Q: The target is the bacterial putative hydrolase YcaC: MHAAAFTPENSAMLLIDHQTGTMAWTHSHDINLVKQNALKLARIAQALGLPTVLTSSMEEHVQGPLIPELEQLLPEAFAARIKRPGIVNAMHHKGFNDAVKATGRKKLFVAGITTEICVTFPVLQMLEEGYEVQVSADASSSYTKYGNKLALRRMENAGAIITTVDQIISELAIDWTSPNGQKLMAILGYQ

The starting minibinder is: MTLDEIIDGHSKAGREKNKENVGDKEDLSDEQDIEYDRAMAPITKAFFAMYVDMAKENGLIKN

Here is the predicted structure of the unmutated complex.
Amino acid sequence: MHAAAFTPENSAMLLIDHQTGTMAWTHSHDINLVKQNALKLARIAQALGLPTVLTSSMEEHVQGPLIPELEQLLPEAFAARIKRPGIVNAMHHKGFNDAVKATGRKKLFVAGITTEICVTFPVLQMLEEGYEVQVSADASSSYTKYGNKLALRRMENAGAIITTVDQIISELAIDWTSPNGQKLMAILGYQ
Amino acid sequence: MTLDEIIDGHSKAGREKNKENVGDKEDLSDEQDIEYDRAMAPITKAFFAMYVDMAKENGLIKN
């Protein structure tokens, strides 16, 4: 059965652990491109007013703070960010789980670091809890290409849609001539 | 060395190793992915060490 499409009115954005140190130890993707794609997702959320949850893990340790551009783009979501301890599955952290539920949305866009750990396990749990999930592979990164590939396969086999930032833009635009479509067209052109 | 310089250097190294390993191919076999991962492991470790030093010097993380 095909559920209704993800729209600006029924979806939320979850950006998990785009932290300076966490990103620095990954090489499954070009890290500079992953950073730019994560920021495109943040710009999408900003432009459309999507409910957005930012989260970090152990941000005073080598994992480091969230990349600073997220505060610039999404200051309210950044101030409300869920700072987790070392819990592997973020959906088992009550604060994060509550924040996701508080969006009021059942259709979730997800990206984060690492693909194989802090993205995979909460996504599997989100699917189990009845959310529909799209994972932006190009705004996520992992320690290794091999681990990343297997993580994406695992999430897809569990029912997640594996997607890209440009597909998310196109899906949310609905009509390029609309006000939302025009805002999203501008983001599509970002590097 | 700034965070941006560390990210740019690590990204450039990844692009160069990917090009050396598989040229311009976009679909990689598991074996090609594993070869890239092997070549990049020491490079990533070096850039991460630079990050840790920079982050401690700038107070971004605990000592």

A: All structures and effects discussed here come from computation, not from experimental measurement.

Q: What does Ile7→Tyr do in the binder's first helix?

A: It is predicted to improve binding. Isoleucine rests against target Ile31 and Asn32. Tyrosine keeps Ile31, reaches Ala24 and hydrogen-bonds to the Thr20 backbone, so the larger side chain probably spans this patch better. Tyr7 is kept.

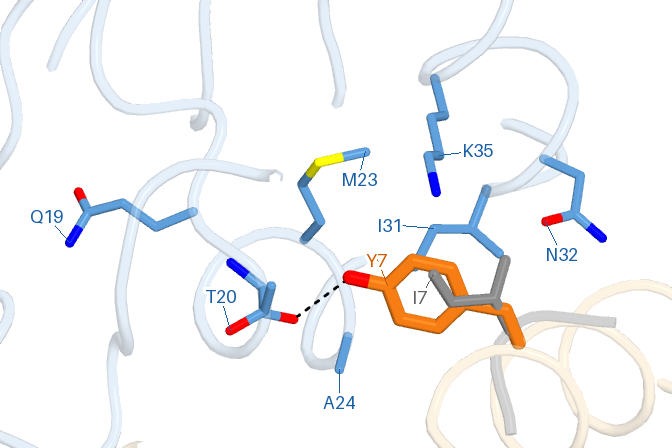
Ile7→Tyr near target Thr20, Ala24 and Ile31, with the old side chain gray, the new one orange and target residues blue. The close-ups each come from a single predicted structure, whose polar contacts are dashed; only those that persist from model to model count as bonds in the text.

Q: What about Tyr7→Thr/Ile61→Thr?

A: Computed binding drops sharply, and no reliable pose emerges. The mutant gives up both the new ring and the loop isoleucine lying against target His61 and Val62. Threonine may be too small at either site, but the effects cannot be separated.

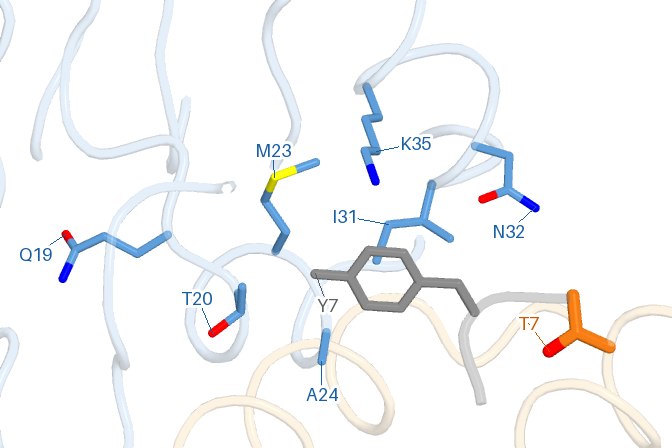
Tyr7→Thr, overlaid on the earlier pose, near target Thr20, Ala24 and Ile31.

Q: And Asp37→Tyr, in the second helix?

A: This is a large predicted loss, with the binder's placement left uncertain. Aspartate sits against target Thr144 and Lys145 and hydrogen-bonds to the backbone of Lys145 and Tyr146. A compact carboxylate suits backbone amides, and a bulky ring presumably cannot take its place.

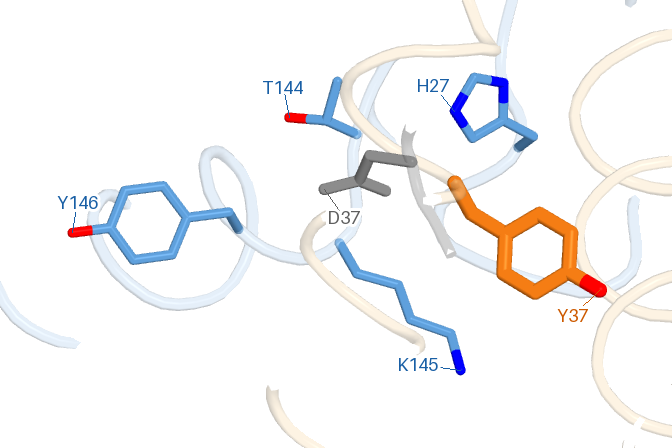
Asp37→Tyr, overlaid on the earlier pose, beside target Thr144, Lys145 and Tyr146.

Q: How does Ser11→Asp fare?

A: It is predicted to weaken binding severely. Serine hydrogen-bonds to target Asp30 and the Asn32 backbone, whereas the mutant has no dependable pose. Two neighboring negative charges could be unfavorable, though that is only a tentative explanation.

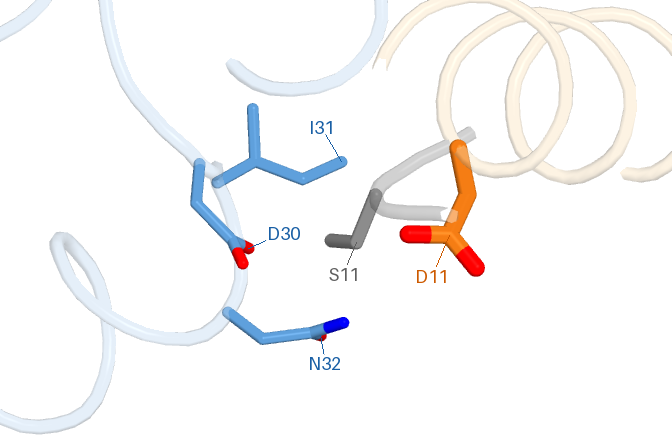
Ser11→Asp beside target Asp30, Ile31 and Asn32.

Q: What happens with Tyr7→Ser/Ser11→Leu?

A: Computed binding falls steeply, leaving no trustworthy model of the complex. Serine probably cannot cover target Ala24 and Ile31 as the ring does, and leucine has no hydroxyl to offer target Asp30. Either replacement could be responsible.

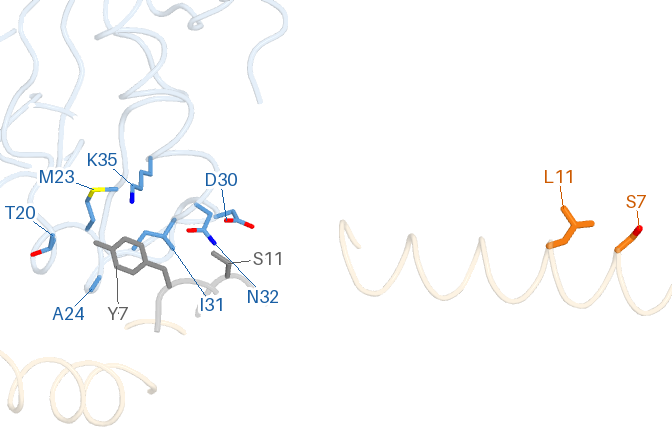
Tyr7→Ser/Ser11→Leu, overlaid on the earlier pose, near target Ala24, Asp30 and Ile31.

Q: And Tyr7→Leu alone?

A: It is predicted to impair binding. Leucine still touches target Ala24 and Ile31 but lacks the hydrogen bond to Thr20. A salt bridge appears between binder Asp4 and target Lys35, apparently without making up for the tyrosine.

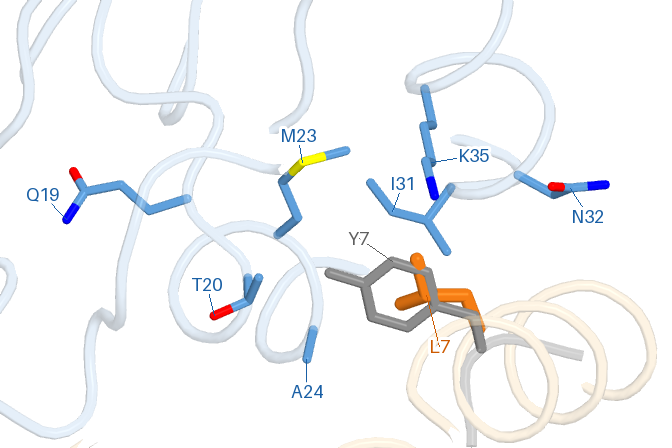
Tyr7→Leu near target Thr20, Ala24, Ile31 and Lys35.

Q: What does Asn21→Leu do, further along the first helix?

A: Computed binding goes up, and Leu21 joins Tyr7 in the best design so far. The contacts do not explain it: neither side chain touches the target consistently, and binder Asn18 even loses its hydrogen bond to target Lys145.

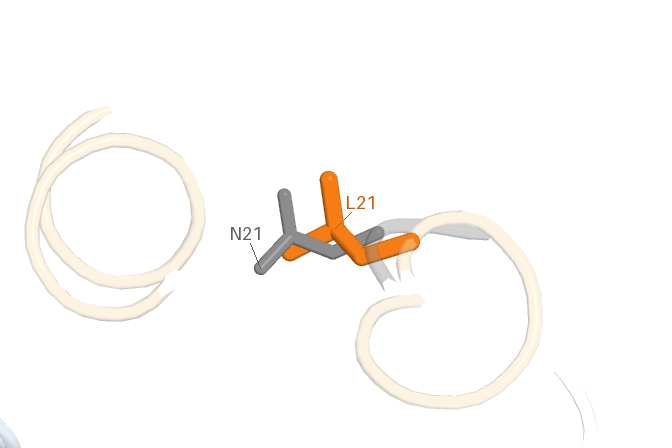
Asn21→Leu, with no target residue close enough to draw.

Q: How about Thr44→Met?

A: The result is a predicted loss. Threonine leans on target Trp25 and hydrogen-bonds to His27. Methionine keeps Trp25 and reaches Tyr143, while binder Lys62 gains a salt bridge to target Glu60. The His27 bond is gone, however, suggesting that a small polar group matters more here than reach.

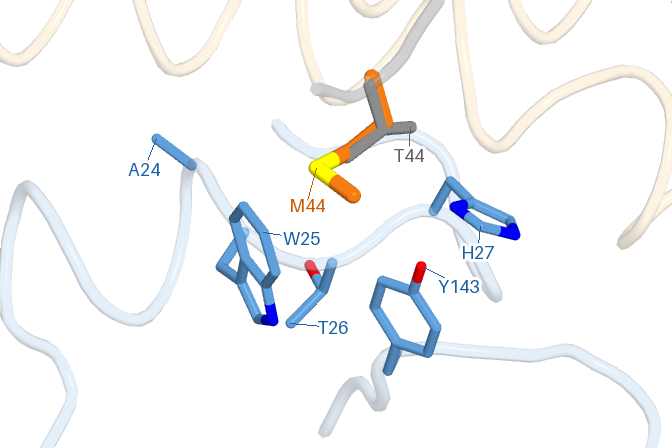
Thr44→Met among target Trp25, His27 and Tyr143.

Q: And Tyr51→Gln?

A: Computed binding goes down. Glutamine preserves the hydrogen bond to target Thr20 and contact with Thr20, Gly21 and Ala24, but misses the bond to the Gly21 backbone. That bond, or the ring's broad, rigid surface, probably gives tyrosine the advantage.

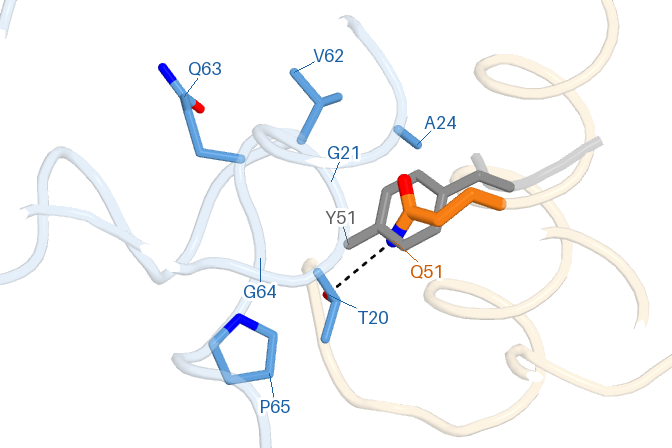
Tyr51→Gln near target Thr20, Gly21 and Ala24.

Q: What about Leu28→Gln, in the loop between the binder's helices?

A: Predicted binding is about the same, so Leu28 stays. Glutamine loses the packing against target Lys145 but retains the backbone hydrogen bond to Lys149. Elsewhere, binder Asn18 regains its bond to target Lys145 and binder Asp33 leaves target Tyr146, changes that may balance out.

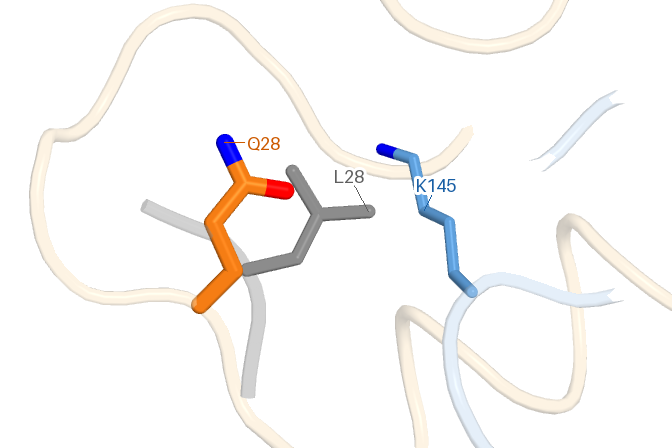
Leu28→Gln beside target Lys145.

Q: What comes of Tyr7→Leu/Ser11→Arg?

A: The pair is predicted to weaken binding. Leu7 again lacks the bond to target Thr20. Arginine trades serine's hydrogen bonds for a salt bridge with target Asp30 and contact with Asn32, and binder Leu60 meets target Pro65. Pairing the charges seems insufficient to offset Leu7, which is unfavorable alone.

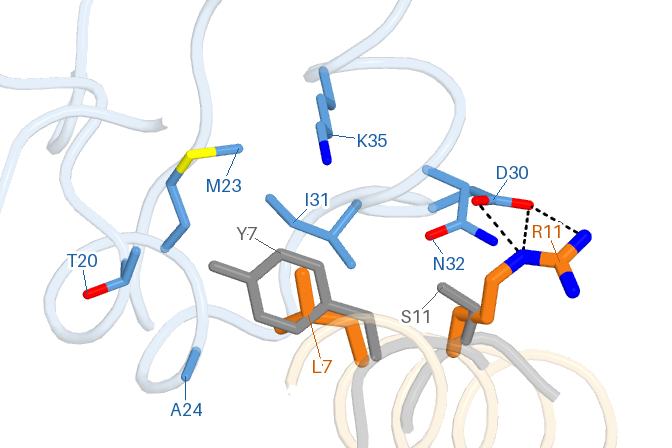
Tyr7→Leu/Ser11→Arg near target Ala24, Asp30, Ile31 and Asn32.

Q: And Tyr7→Phe/Leu28→Val?

A: Computed binding hardly moves, and neither replacement is kept. Phenylalanine cannot hydrogen-bond to target Thr20 but covers Met23, Ala24 and Ile31, while valine only grazes Lys149. Binder Asp4 and Asn18 pick up target Lys35 and Lys145, respectively, and binder Asp33 loses target Tyr146. The ring at position 7 may matter more than its hydroxyl, although the second replacement blurs the comparison.

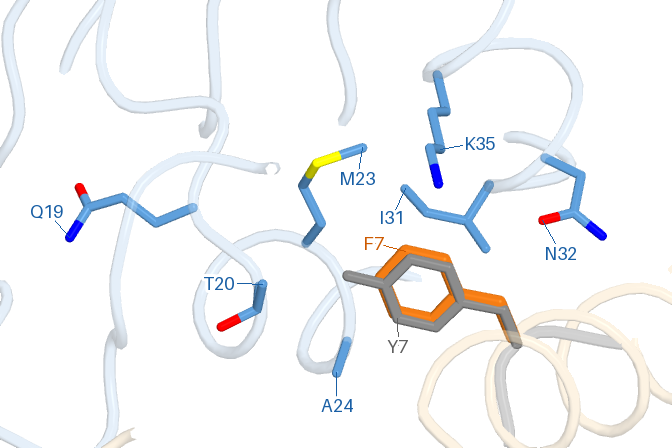
Tyr7→Phe near target Met23, Ala24 and Ile31.

Q: What does Ser11→Asp do now that the binder carries Leu21?

A: This time predicted binding is essentially unchanged, and Ser11 stays. Aspartate lies near the like-charged target Asp30, but hydrogen bonds to Asn32 and the backbone of Ile31 and Asn32 may compensate. Charge alone therefore cannot explain the earlier loss, and the contacts do not show why Leu21 would matter.

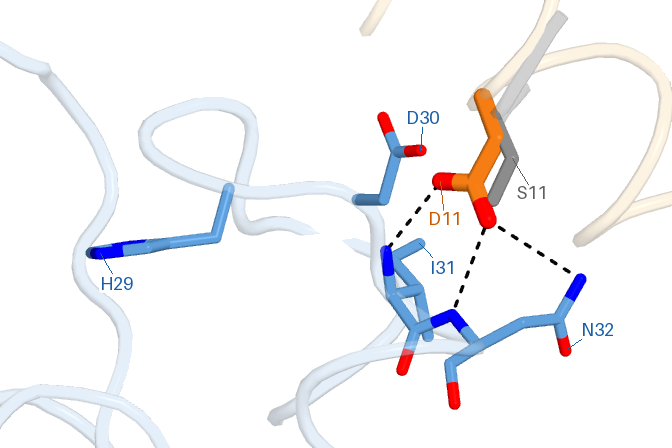
Ser11→Asp beside target His29, Asp30, Ile31 and Asn32.

Q: How does His10→Leu/Asp33→Met turn out?

A: It is predicted to strengthen binding and becomes the best design so far. Histidine touches target His27, whereas leucine settles on Ala24 and Ile31. Methionine gives up aspartate's salt bridge to target Lys149 but lies along Lys145, Tyr146 and Lys149, whose carbon chains and ring offer nonpolar surface. Binder Tyr7 also gains contact with target Lys35. Better hydrophobic packing is plausible, though neither replacement can be credited alone.

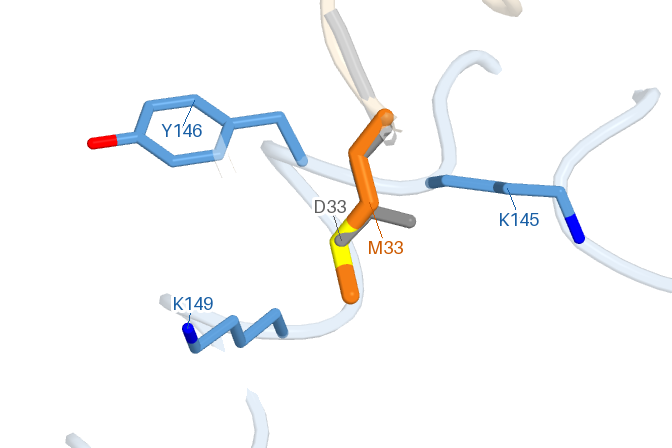
Asp33→Met beside target Lys145, Tyr146 and Lys149.

Q: What about Ile34→Leu?

A: It is predicted to impair binding greatly. Both isomers touch target Tyr146, and the only contact lost is between binder Tyr7 and target Lys35. Isoleucine's branching may fit better, but the contacts do not account for so large an effect.

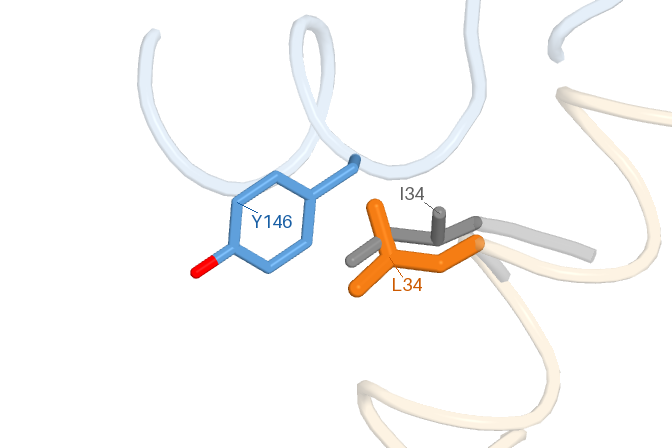
Ile34→Leu beside target Tyr146.

Q: And Ser11→Asp/Tyr51→Glu?

A: Computed binding goes far down, and the binder shifts. Position 11 loses its hold on target Asp30 and Asn32, and Glu51 keeps only target Ala24, without tyrosine's bonds to Thr20 and Gly21. Binder Leu3 leaves target Thr20, while Tyr7 loses its bond there and its contact with target Ile31. The two acids together seem to unseat this part of the interface.

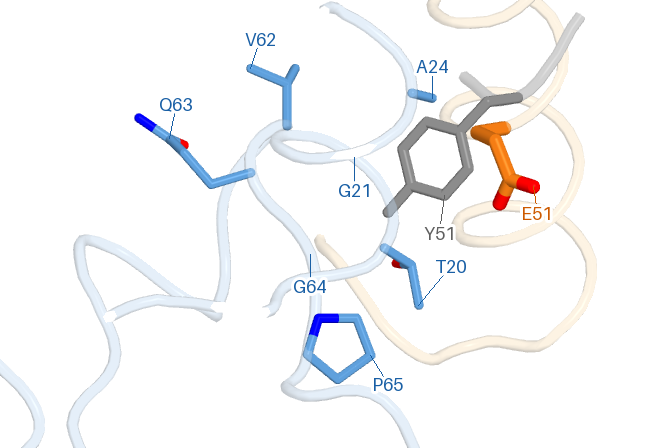
Tyr51→Glu near target Thr20, Gly21 and Ala24.

Q: What does Leu3→Val/Phe48→Ser do?

A: It brings a large predicted loss, with no credible bound arrangement. Leu3 ordinarily touches target Thr20, and Phe48 covers target Gly21, Ala24, Trp25 and Val62. Shrinking both probably removes too much nonpolar contact, though their individual shares are unknown.

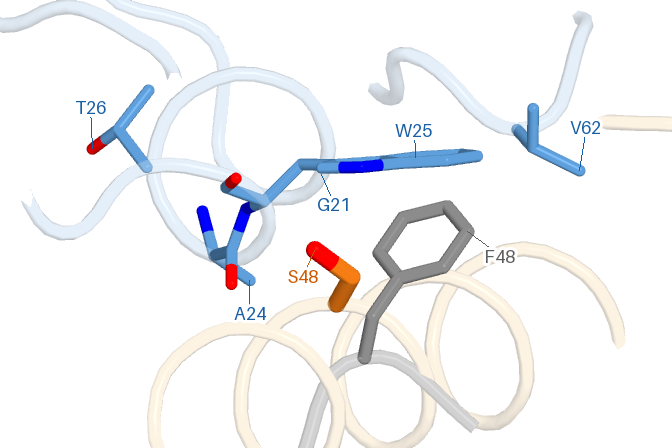
Phe48→Ser, overlaid on the earlier pose, near target Gly21, Ala24, Trp25 and Val62.

Q: Which design is best overall?

A: The one carrying Ile7→Tyr/His10→Leu/Asn21→Leu/Asp33→Met, which is predicted to bind far better than the start and has a confidently modelled interface.

Its sequence is: MTLDEIYDGLSKAGREKNKELVGDKEDLSDEQMIEYDRAMAPITKAFFAMYVDMAKENGLIKN

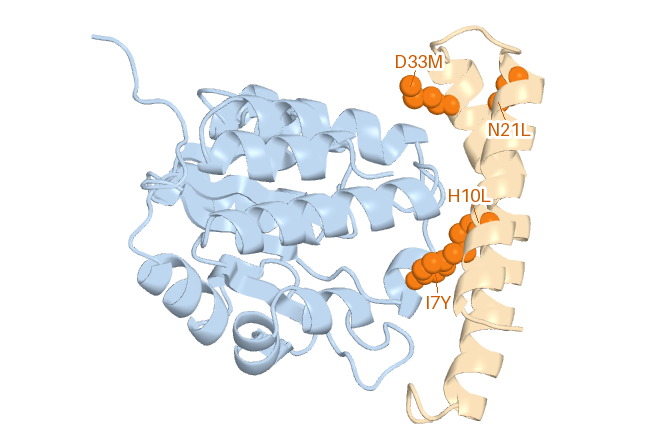
The final complex, with the target pale blue, the binder pale orange and side chains that differ from the start as orange spheres.

Q: What does this target want from a binder?

A: The predictions favor aromatic rings at binder positions 7, 48 and 51, gathered around target Ala24, with the two tyrosines also hydrogen-bonding at target Thr20. On the patch formed by target Lys145, Tyr146 and Lys149, they favor Ile34 for packing and Asp37 for backbone hydrogen bonds. Nonpolar Leu10 and Met33 are favored as a pair, one on each patch, and Leu21 helps without steady contact.

Small hydroxyl side chains suit the polar sites: Thr44 for target His27 and Ser11 for target Asp30. Modelled salt bridges also link binder Arg15 to target Asp30 and binder Asp30 to target Lys149, though no mutant tests them.

The predictions argue against nonaromatic residues at the three ring positions, bulk at 37, methionine at 44 and even leucine at 34. Aspartate at 11 is risky, since its computed effect ranges from neutral to severe depending on the rest of the binder.